Redesigning a minibinder for a DUF6678 family protein

The target was a DUF6678 family protein from Bacillaceae.

Target sequence: MEDYKIKVQQAINERQLSSIMNNTKWRGLQSAVKEEFPITPSFQVKFLLDDFSIPEDFGEENWYSGDWEEGLEPFFAVEWIRVNLKYTSSKGLLLEPEVTDYTDEFIKLLKRLKIPFLKEDNTIRIYGYVRSTDIFS

Starting binder sequence: MSLLDKMKSPRAEEYYKEIGKELAKRNPKSPKELRKAFKEIVKKKYGGEKLEIIFVGNLFYNFFIKEARKNGLKFV

Modelled complex:
């Protein structure tokens, strides 16, 4: 673990990144999703030392990356997550499937927790580290 | 050497292959079963604290799941 932490810190320094999350904010987000949010949204996590996200595609089941209890550990290594907030459900044989979009509810939660985010087409992106905070303006 | 250090070592590819083979043999049918199987396999073969095993599962998922798929794991 300590050697891994050193490599993460080296990557942060080399890429001139600044932390915009901390353990308190990550744990606050975890707790809020588990206790308050109407659904358990799926997410991708990208760790700093990897070139790929987990899962690589939202269509893939992944107990570590979609698990709000364990899938964000270790917090210090999380570069970013992407959270999917659009879900389709069947309403019956003669009805069009209902699409439920939880984006506004999730944004309210993030604002209450003072967590910076970017709204993308169908997802919310939360960075653990950024080079510049200009991306939030 | 800690479990996490093993998974970053020059021998790490051997460990991914061993974990992947055992995962495929267990043939989990859901993410919950995959998590249970992974923890049991790693604890038995390599030891480690529960939290360390969770870290390894998160940080090296793509490597050992790729090996499991090579050995016939069908669930996605």
């Amino acid at each position: 673990m300590e050697d891994y932490k050193i490599k993460v810190q080296q990557a942060i320094n080399e890429r001139q990144l600044s932390s915009i999350m901390n353990n308190t904010k990550w744990r606050g987000l975890q707790s809020a999703v588990k206790e308050e949010f109407p659904i358990t949204p799926s997410f991708q996590v990208k760790f700093l030392l990897d070139d790929f996200s987990i899962p690589e595609d939202f269509g893939e089941e992944n107990w570590y990356s979609g698990d709000w209890e364990e899938g964000l550990e270790p917090f210090f290594a999380v570069e970013w997550i992407r959270v999917n907030l659009k879900y389709t459900s069947s309403k019956g044989l003669l009805l069009e499937p209902e699409v439920t979009d939880y984006t506004d509810e999730f944004i309210k939660l993030l604002k209450r927790l003072k967590i910076p985010f970017l709204k993308e087409d169908n997802t919310i992106r939360i960075y653990g580290y950024v080079r510049s905070t200009d991306i939030f303006s | 050497m800690s479990l996490l250090d093993k998974m970053k070592s020059p021998r790490a590819e051997e460990y991914y292959k061993e974990i992947g083979k055992e995962l495929a043999k267990r043939n989990p049918k859901s993410p919950k079963e995959l998590r249970k199987a992974f923890k049991e396999i790693v604890k038995k073969k390599y030891g480690g604290e529960k939290l360390e095993i969770i870290f390894v599962g998160n940080l090296f998922y793509n490597f050992f799941i790729k090996e499991a798929r090579k050995n016939g794991l069908k669930f996605v």

Nothing here was measured experimentally; all structures and binding effects are computational predictions.

Round 1. The binder received glutamine in place of Leu4, a first-helix residue that rested against the target's Tyr4. The Gln4 variant lost predicted affinity. No reliable bound arrangement emerged, though a polar amide may have suited the aromatic ring less than leucine did.

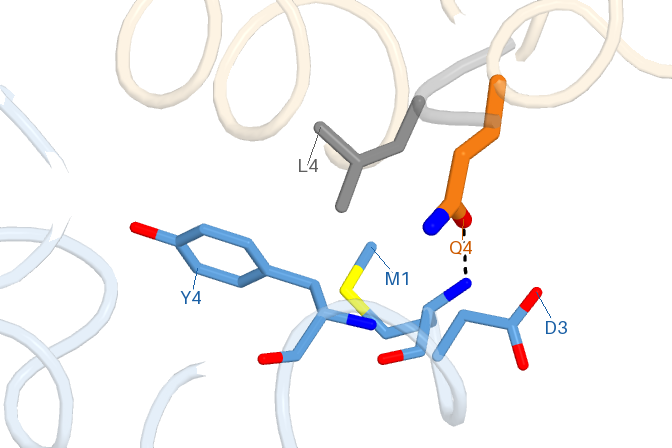
Glutamine (orange) in place of binder Leu4 (gray), with target Met1, Asp3 and Tyr4 in blue. These views use one predicted model apiece and draw its polar contacts as dashes; the text follows the consensus of the predictions, so the two can differ.

Round 2. Threonine went in place of Arg35, which reached from the binder's third helix to touch target Trp63 and form salt bridges with Asp67 and Glu70. With threonine, the modelled binder appeared to bind less tightly. Its placement was uncertain, but a short, neutral side chain could not have kept those bridges.

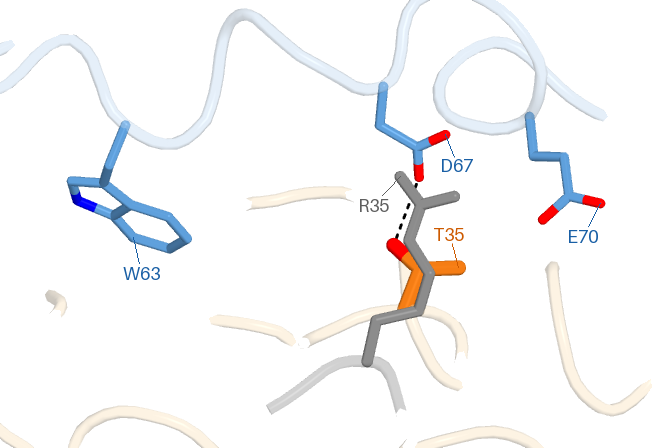
Threonine in place of binder Arg35, with target Trp63, Asp67 and Glu70.

Round 3. The binder took leucine in place of Asp5, near the target's like-charged Asp3, and tyrosine in place of Phe75, a loop residue grazing target Glu61. Once both were introduced, the predicted interaction weakened. There was no dependable structure to explain the loss or assign it to either replacement.

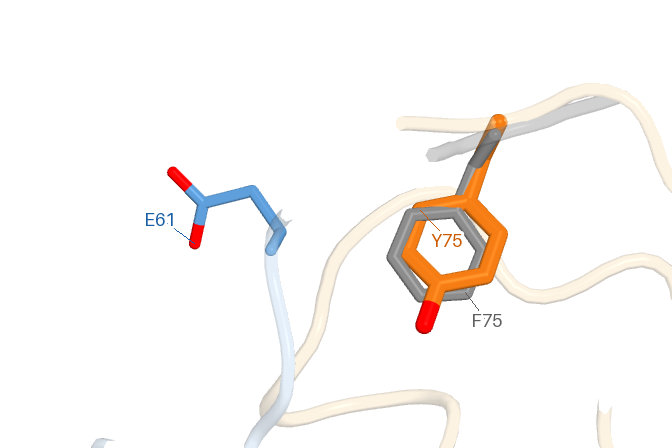
Tyrosine in place of binder Phe75, overlaid on the parent's pose beside target Glu61.

Round 4. Histidine went in place of the binder's Phe75, which only brushed target Glu61. The His75 variant gained predicted affinity and became the parent sequence. Histidine settled against target Trp63, possibly a better partner for its ring, while binder Asn62 picked up a contact with target Ile54.

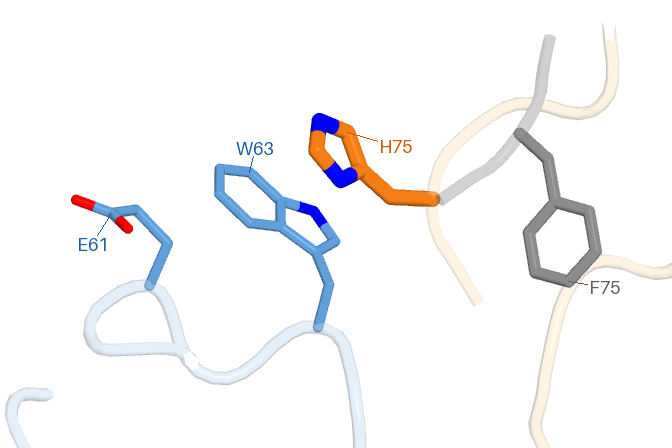
Histidine in place of binder Phe75, with target Glu61 and Trp63.

Round 5. The third helix received asparagine in place of Pro31, which lightly touched target Trp63, Tyr64 and Ser65. With asparagine, the binder was predicted to bind more tightly, and the replacement was kept. Asn31 made fuller contact with target Trp63 and Tyr64, which probably helped, although binder His75 lost its hold on that tryptophan.

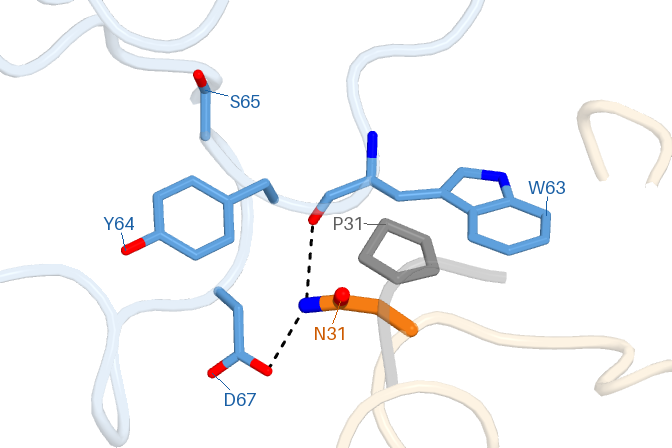
Asparagine in place of binder Pro31, with target Trp63, Tyr64, Ser65 and Asp67.

Round 6. The binder's fourth helix took serine in place of Ile54, which lay against target Glu70 and Glu73. Once serine was introduced, the computed interaction weakened sharply. The complex could not be modelled with confidence; serine was perhaps too small and polar to cover the glutamates' carbon stems.

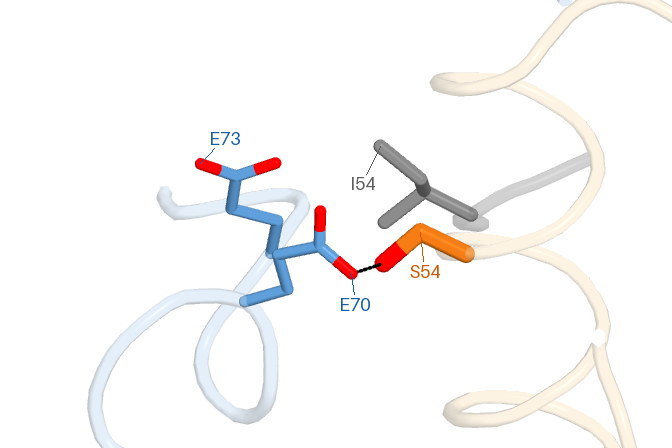
Serine in place of binder Ile54, with target Glu70 and Glu73.

Round 7. The binder received asparagine in place of Lys8, close to the target's like-charged Lys7, and phenylalanine in place of Gly57, a fourth-helix residue without a consistent target contact. The double variant gained predicted affinity and became the parent sequence. Asn8 nestled against target Tyr4 and Lys7, while Phe57 found no stable partner. Relief of charge repulsion was plausible, but neither replacement was tested alone.

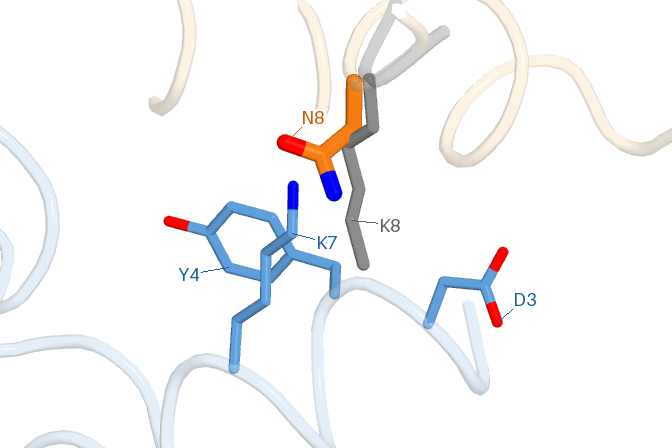
Asparagine in place of binder Lys8, with the old binder overlaid on the new pose near target Asp3, Tyr4 and Lys7.

Round 8. Leucine went in place of the binder's Asn62, which hydrogen-bonded from the fourth helix to target Asp50 and the Phe52 backbone. With leucine, the modelled binder appeared to bind more tightly, and it was carried forward. Leu62 pressed against target Phe52, Ile54 and Glu56, suggesting that nonpolar contact was worth more here than the hydrogen bonds. Elsewhere, binder Phe57 and Asn58 met target Tyr64, and binder Asn31 hydrogen-bonded to target Asp67.

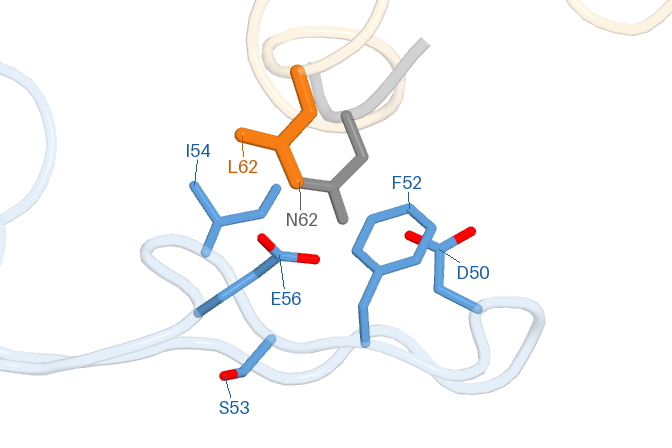
Leucine in place of binder Asn62, with target Asp50, Phe52, Ile54 and Glu56.

Round 9. Two starting residues returned to the binder: lysine in place of Asn8, which touched target Tyr4, and phenylalanine in place of His75, by now back against target Trp63. Once they were introduced, the predicted interaction weakened greatly. Both positions kept their partners, but hydrogen bonds from binder Asp5 to the target's Tyr4 backbone and from binder Asn31 to target Asp67 disappeared, so the cost may have been indirect.

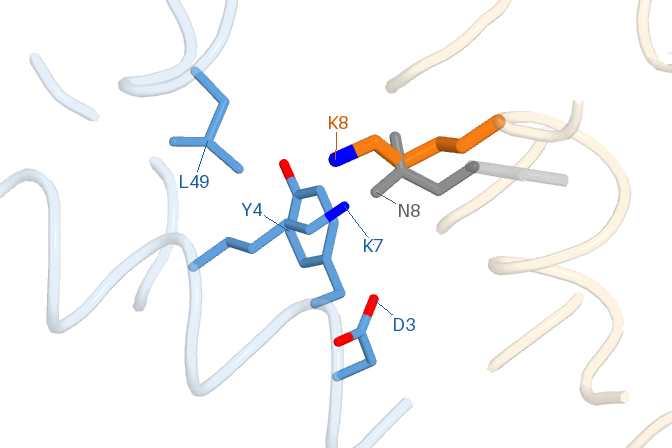
Lysine in place of binder Asn8, with target Asp3, Tyr4, Lys7 and Leu49.

Round 10. The fourth helix took tyrosine in place of Leu59, which sat among target Tyr4, Phe47 and Pro74. The Tyr59 variant lost a great deal of predicted affinity. No trustworthy complex emerged, but this hydrophobic pocket may have lacked room for a rigid ring.

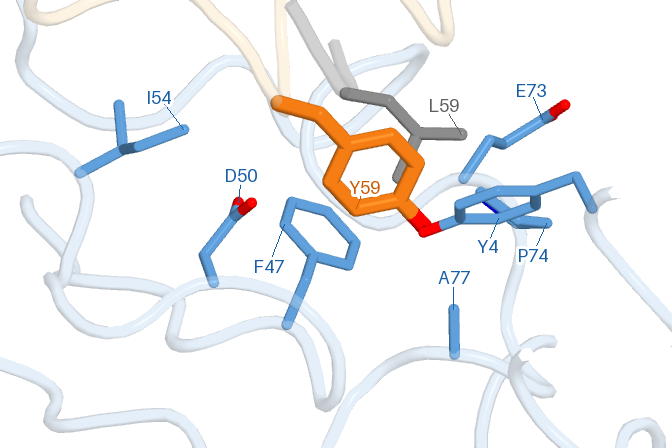
Tyrosine in place of binder Leu59, with target residues including Tyr4, Phe47 and Pro74.

Round 11. Leucine went in place of the binder's Phe63, a fourth-helix residue leaning on target Phe52. With leucine, the binder was expected to bind less tightly. Leu63 made no lasting target contact, suggesting that the larger aromatic side chain was needed to reach its partner.

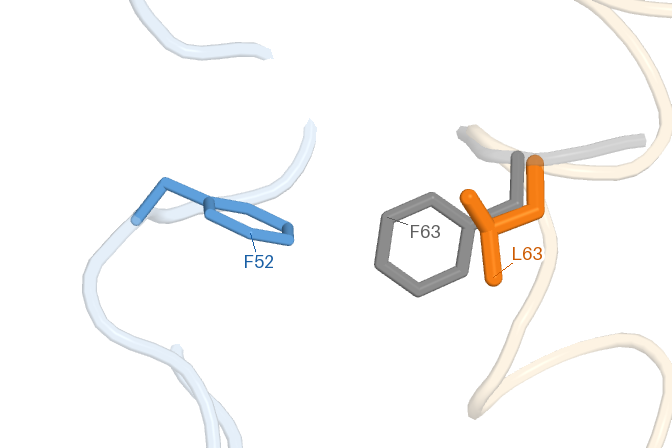
Leucine in place of binder Phe63, with target Phe52.

Round 12. The binder received valine in place of Glu52, which touched target Met1, and arginine in place of Leu59, in the pocket of target Tyr4, Phe47 and Pro74. Once both were introduced, the computed interaction weakened severely. The binder shifted, with Val52 still against Met1 and Arg59 leaving the pocket for a salt bridge with target Asp50. The bridge probably could not repay the lost hydrophobic contact, though valine may have shared the blame.

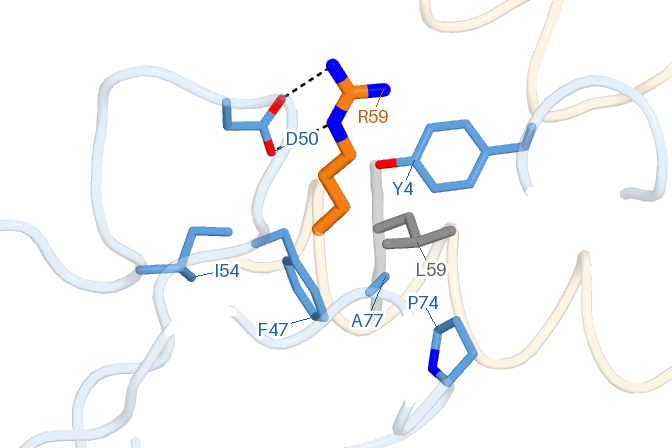
Arginine in place of binder Leu59, with target Tyr4, Phe47, Asp50 and Pro74.

Round 13. Histidine went in place of the binder's Leu59, in that same pocket, and isoleucine in place of His75, beside target Trp63. This variant suffered a large loss of predicted affinity. Its binding geometry was unresolved; a polar ring may have fitted the pocket poorly, but the two effects could not be separated.

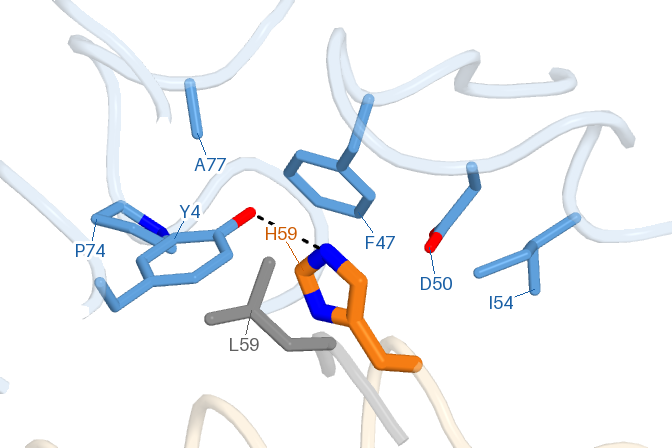
Histidine in place of binder Leu59, with target Tyr4, Phe47, Pro74 and Ala77.

Round 14. The binder took lysine in place of Ser30, a loop residue skimming target Trp63, and glutamate in place of Arg35, the salt-bridge partner of target Asp67 and Glu70. With this pair, the modelled binder appeared to bind far less tightly. It could not be placed reliably. Repulsion between Glu35 and the target's acids was a likely cause, though lysine's part was unknown.

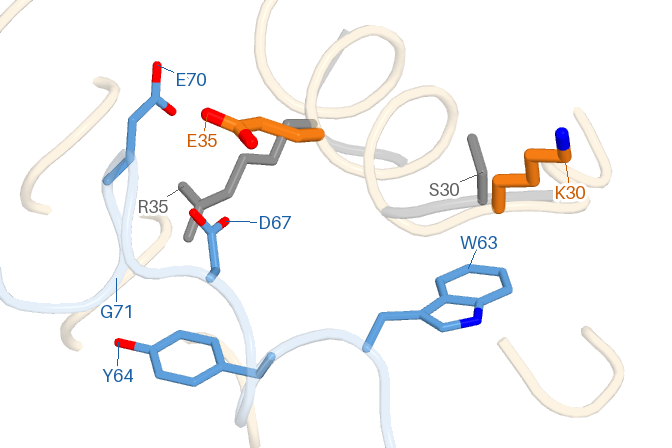
Glutamate in place of binder Arg35 and lysine in place of Ser30, overlaid on the parent's pose near target Trp63, Asp67 and Glu70.

Round 15. Phenylalanine went in place of the binder's Leu59, amid target Tyr4, Phe47 and Pro74. Once it was introduced, the predicted interaction weakened drastically. No convincing structure resulted, but since phenylalanine is also nonpolar, the pocket seemed to select for size and shape as well as hydrophobicity.

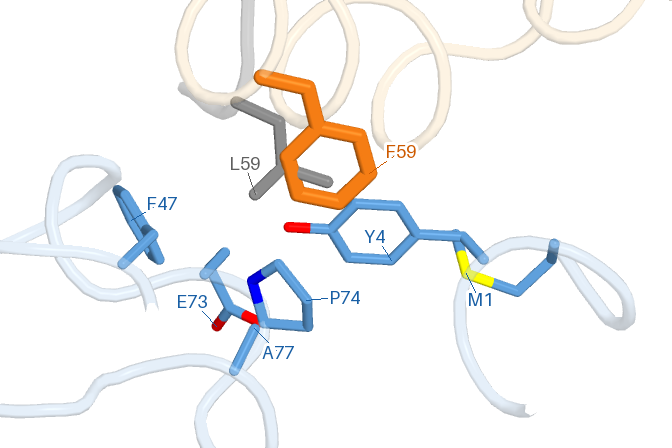
Phenylalanine in place of binder Leu59, with target Met1, Tyr4, Phe47 and Pro74.

Round 16. The binder received glycine in place of Leu62, which covered target Phe52, Ile54 and Glu56. The Gly62 variant lost predicted affinity. Only a faint contact with Phe52 remained, consistent with this patch needing a substantial nonpolar side chain; glycine may also have loosened the helix.

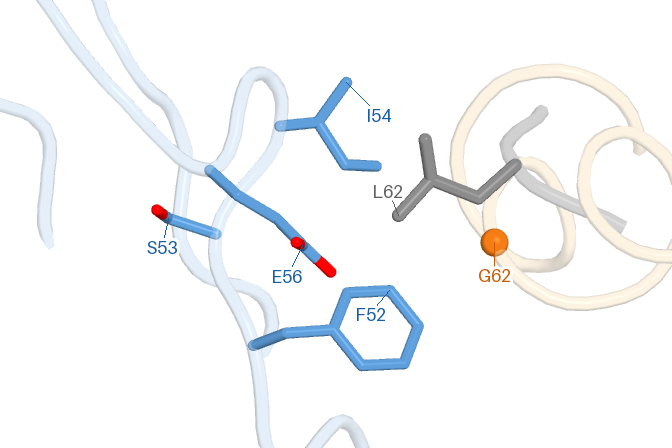
Glycine in place of binder Leu62, with target Phe52, Ser53, Ile54 and Glu56.

Round 17. The fourth helix took methionine in place of Glu52, against target Met1, and threonine in place of Tyr61, against target Ile54 and Tyr64. With both, the binder was predicted to bind less tightly. Met52 merely grazed target Glu2, and Thr61 reached target Ile54 but not Tyr64. Either loss of contact could have mattered.

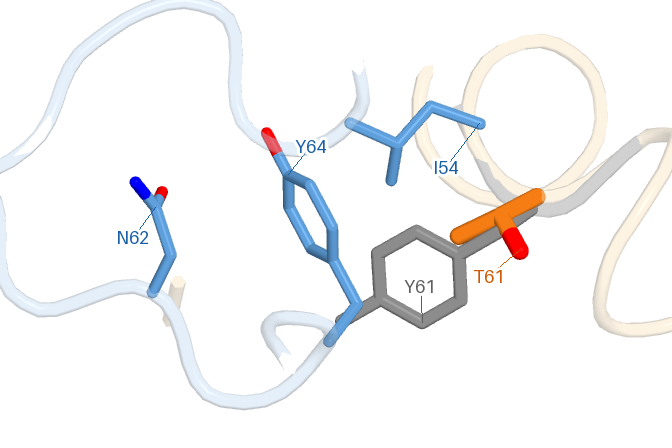
Threonine in place of binder Tyr61, with target Ile54, Asn62 and Tyr64.

Round 18. The binder received histidine in place of Asn8, next to target Tyr4, and serine in place of Asn58. The latter asparagine touched target Phe47, Tyr64 and Gly71, and hydrogen-bonded to Tyr64 and the backbone of Glu70 and Glu73. Once the pair was introduced, the computed interaction weakened greatly. The bound arrangement was uncertain; serine was probably too short to sustain that network, though histidine may have contributed.

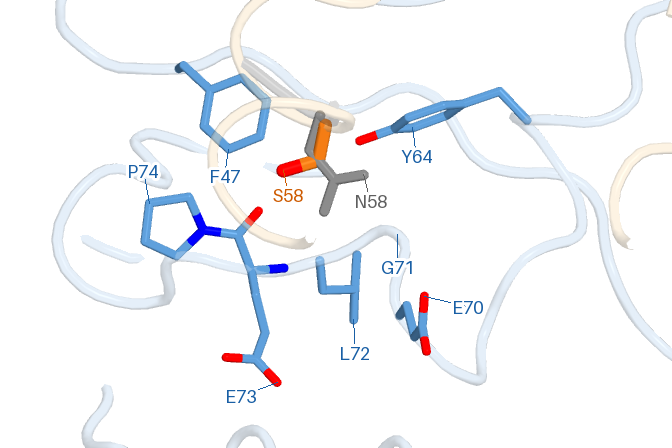
Serine in place of binder Asn58, overlaid on the parent's pose with target Phe47, Tyr64, Glu70, Gly71 and Glu73.

Round 19. Methionine went in place of Lys29, a binder loop residue in glancing contact with target Trp63. The Met29 variant roughly kept its predicted affinity, and the parent sequence stayed unchanged. Methionine touched the tryptophan just as lightly, suggesting that this peripheral position contributed little.

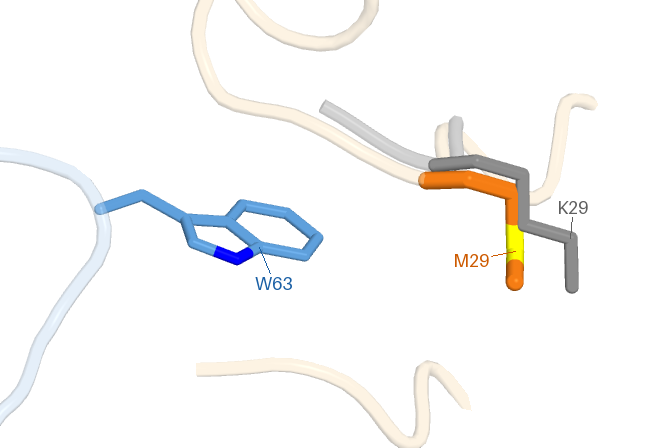
Methionine in place of binder Lys29, with target Trp63.

The best design came from round 8 and was predicted to bind far better than the starting one. It carried the replacements Asn8, Asn31, Phe57, Leu62 and His75.

Final binder sequence: MSLLDKMNSPRAEEYYKEIGKELAKRNPKSNKELRKAFKEIVKKKYGGEKLEIIFVFNLFYLFFIKEARKNGLKHV

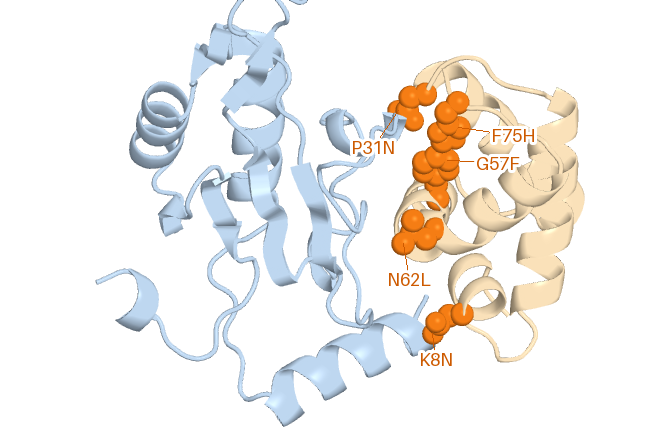
The whole final complex, with the target pale blue, the binder pale orange and side chains that differ from the start as orange spheres.

Against this target, the predictions favored an interface built on the binder's fourth helix. They preferred leucine at 59 for the pocket of target Tyr4, Phe47 and Pro74, and leucine at 62 and phenylalanine at 63 around target Phe52. Binder position 54 suited a bulky nonpolar residue. Paired replacements also pointed, less firmly, to a hydrogen-bonding asparagine at 58 and an aromatic ring at 61.

Around that core, the predictions favored binder Arg35 facing target Asp67 and Glu70, binder Asn31 and His75 beside target Trp63, and binder Leu4, perhaps with a neutral Asn8, against target Tyr4. They argued against rings or charge at binder position 59, smaller side chains at 54, 62 and 63, a polar residue at 4, and losing the positive charge at 35.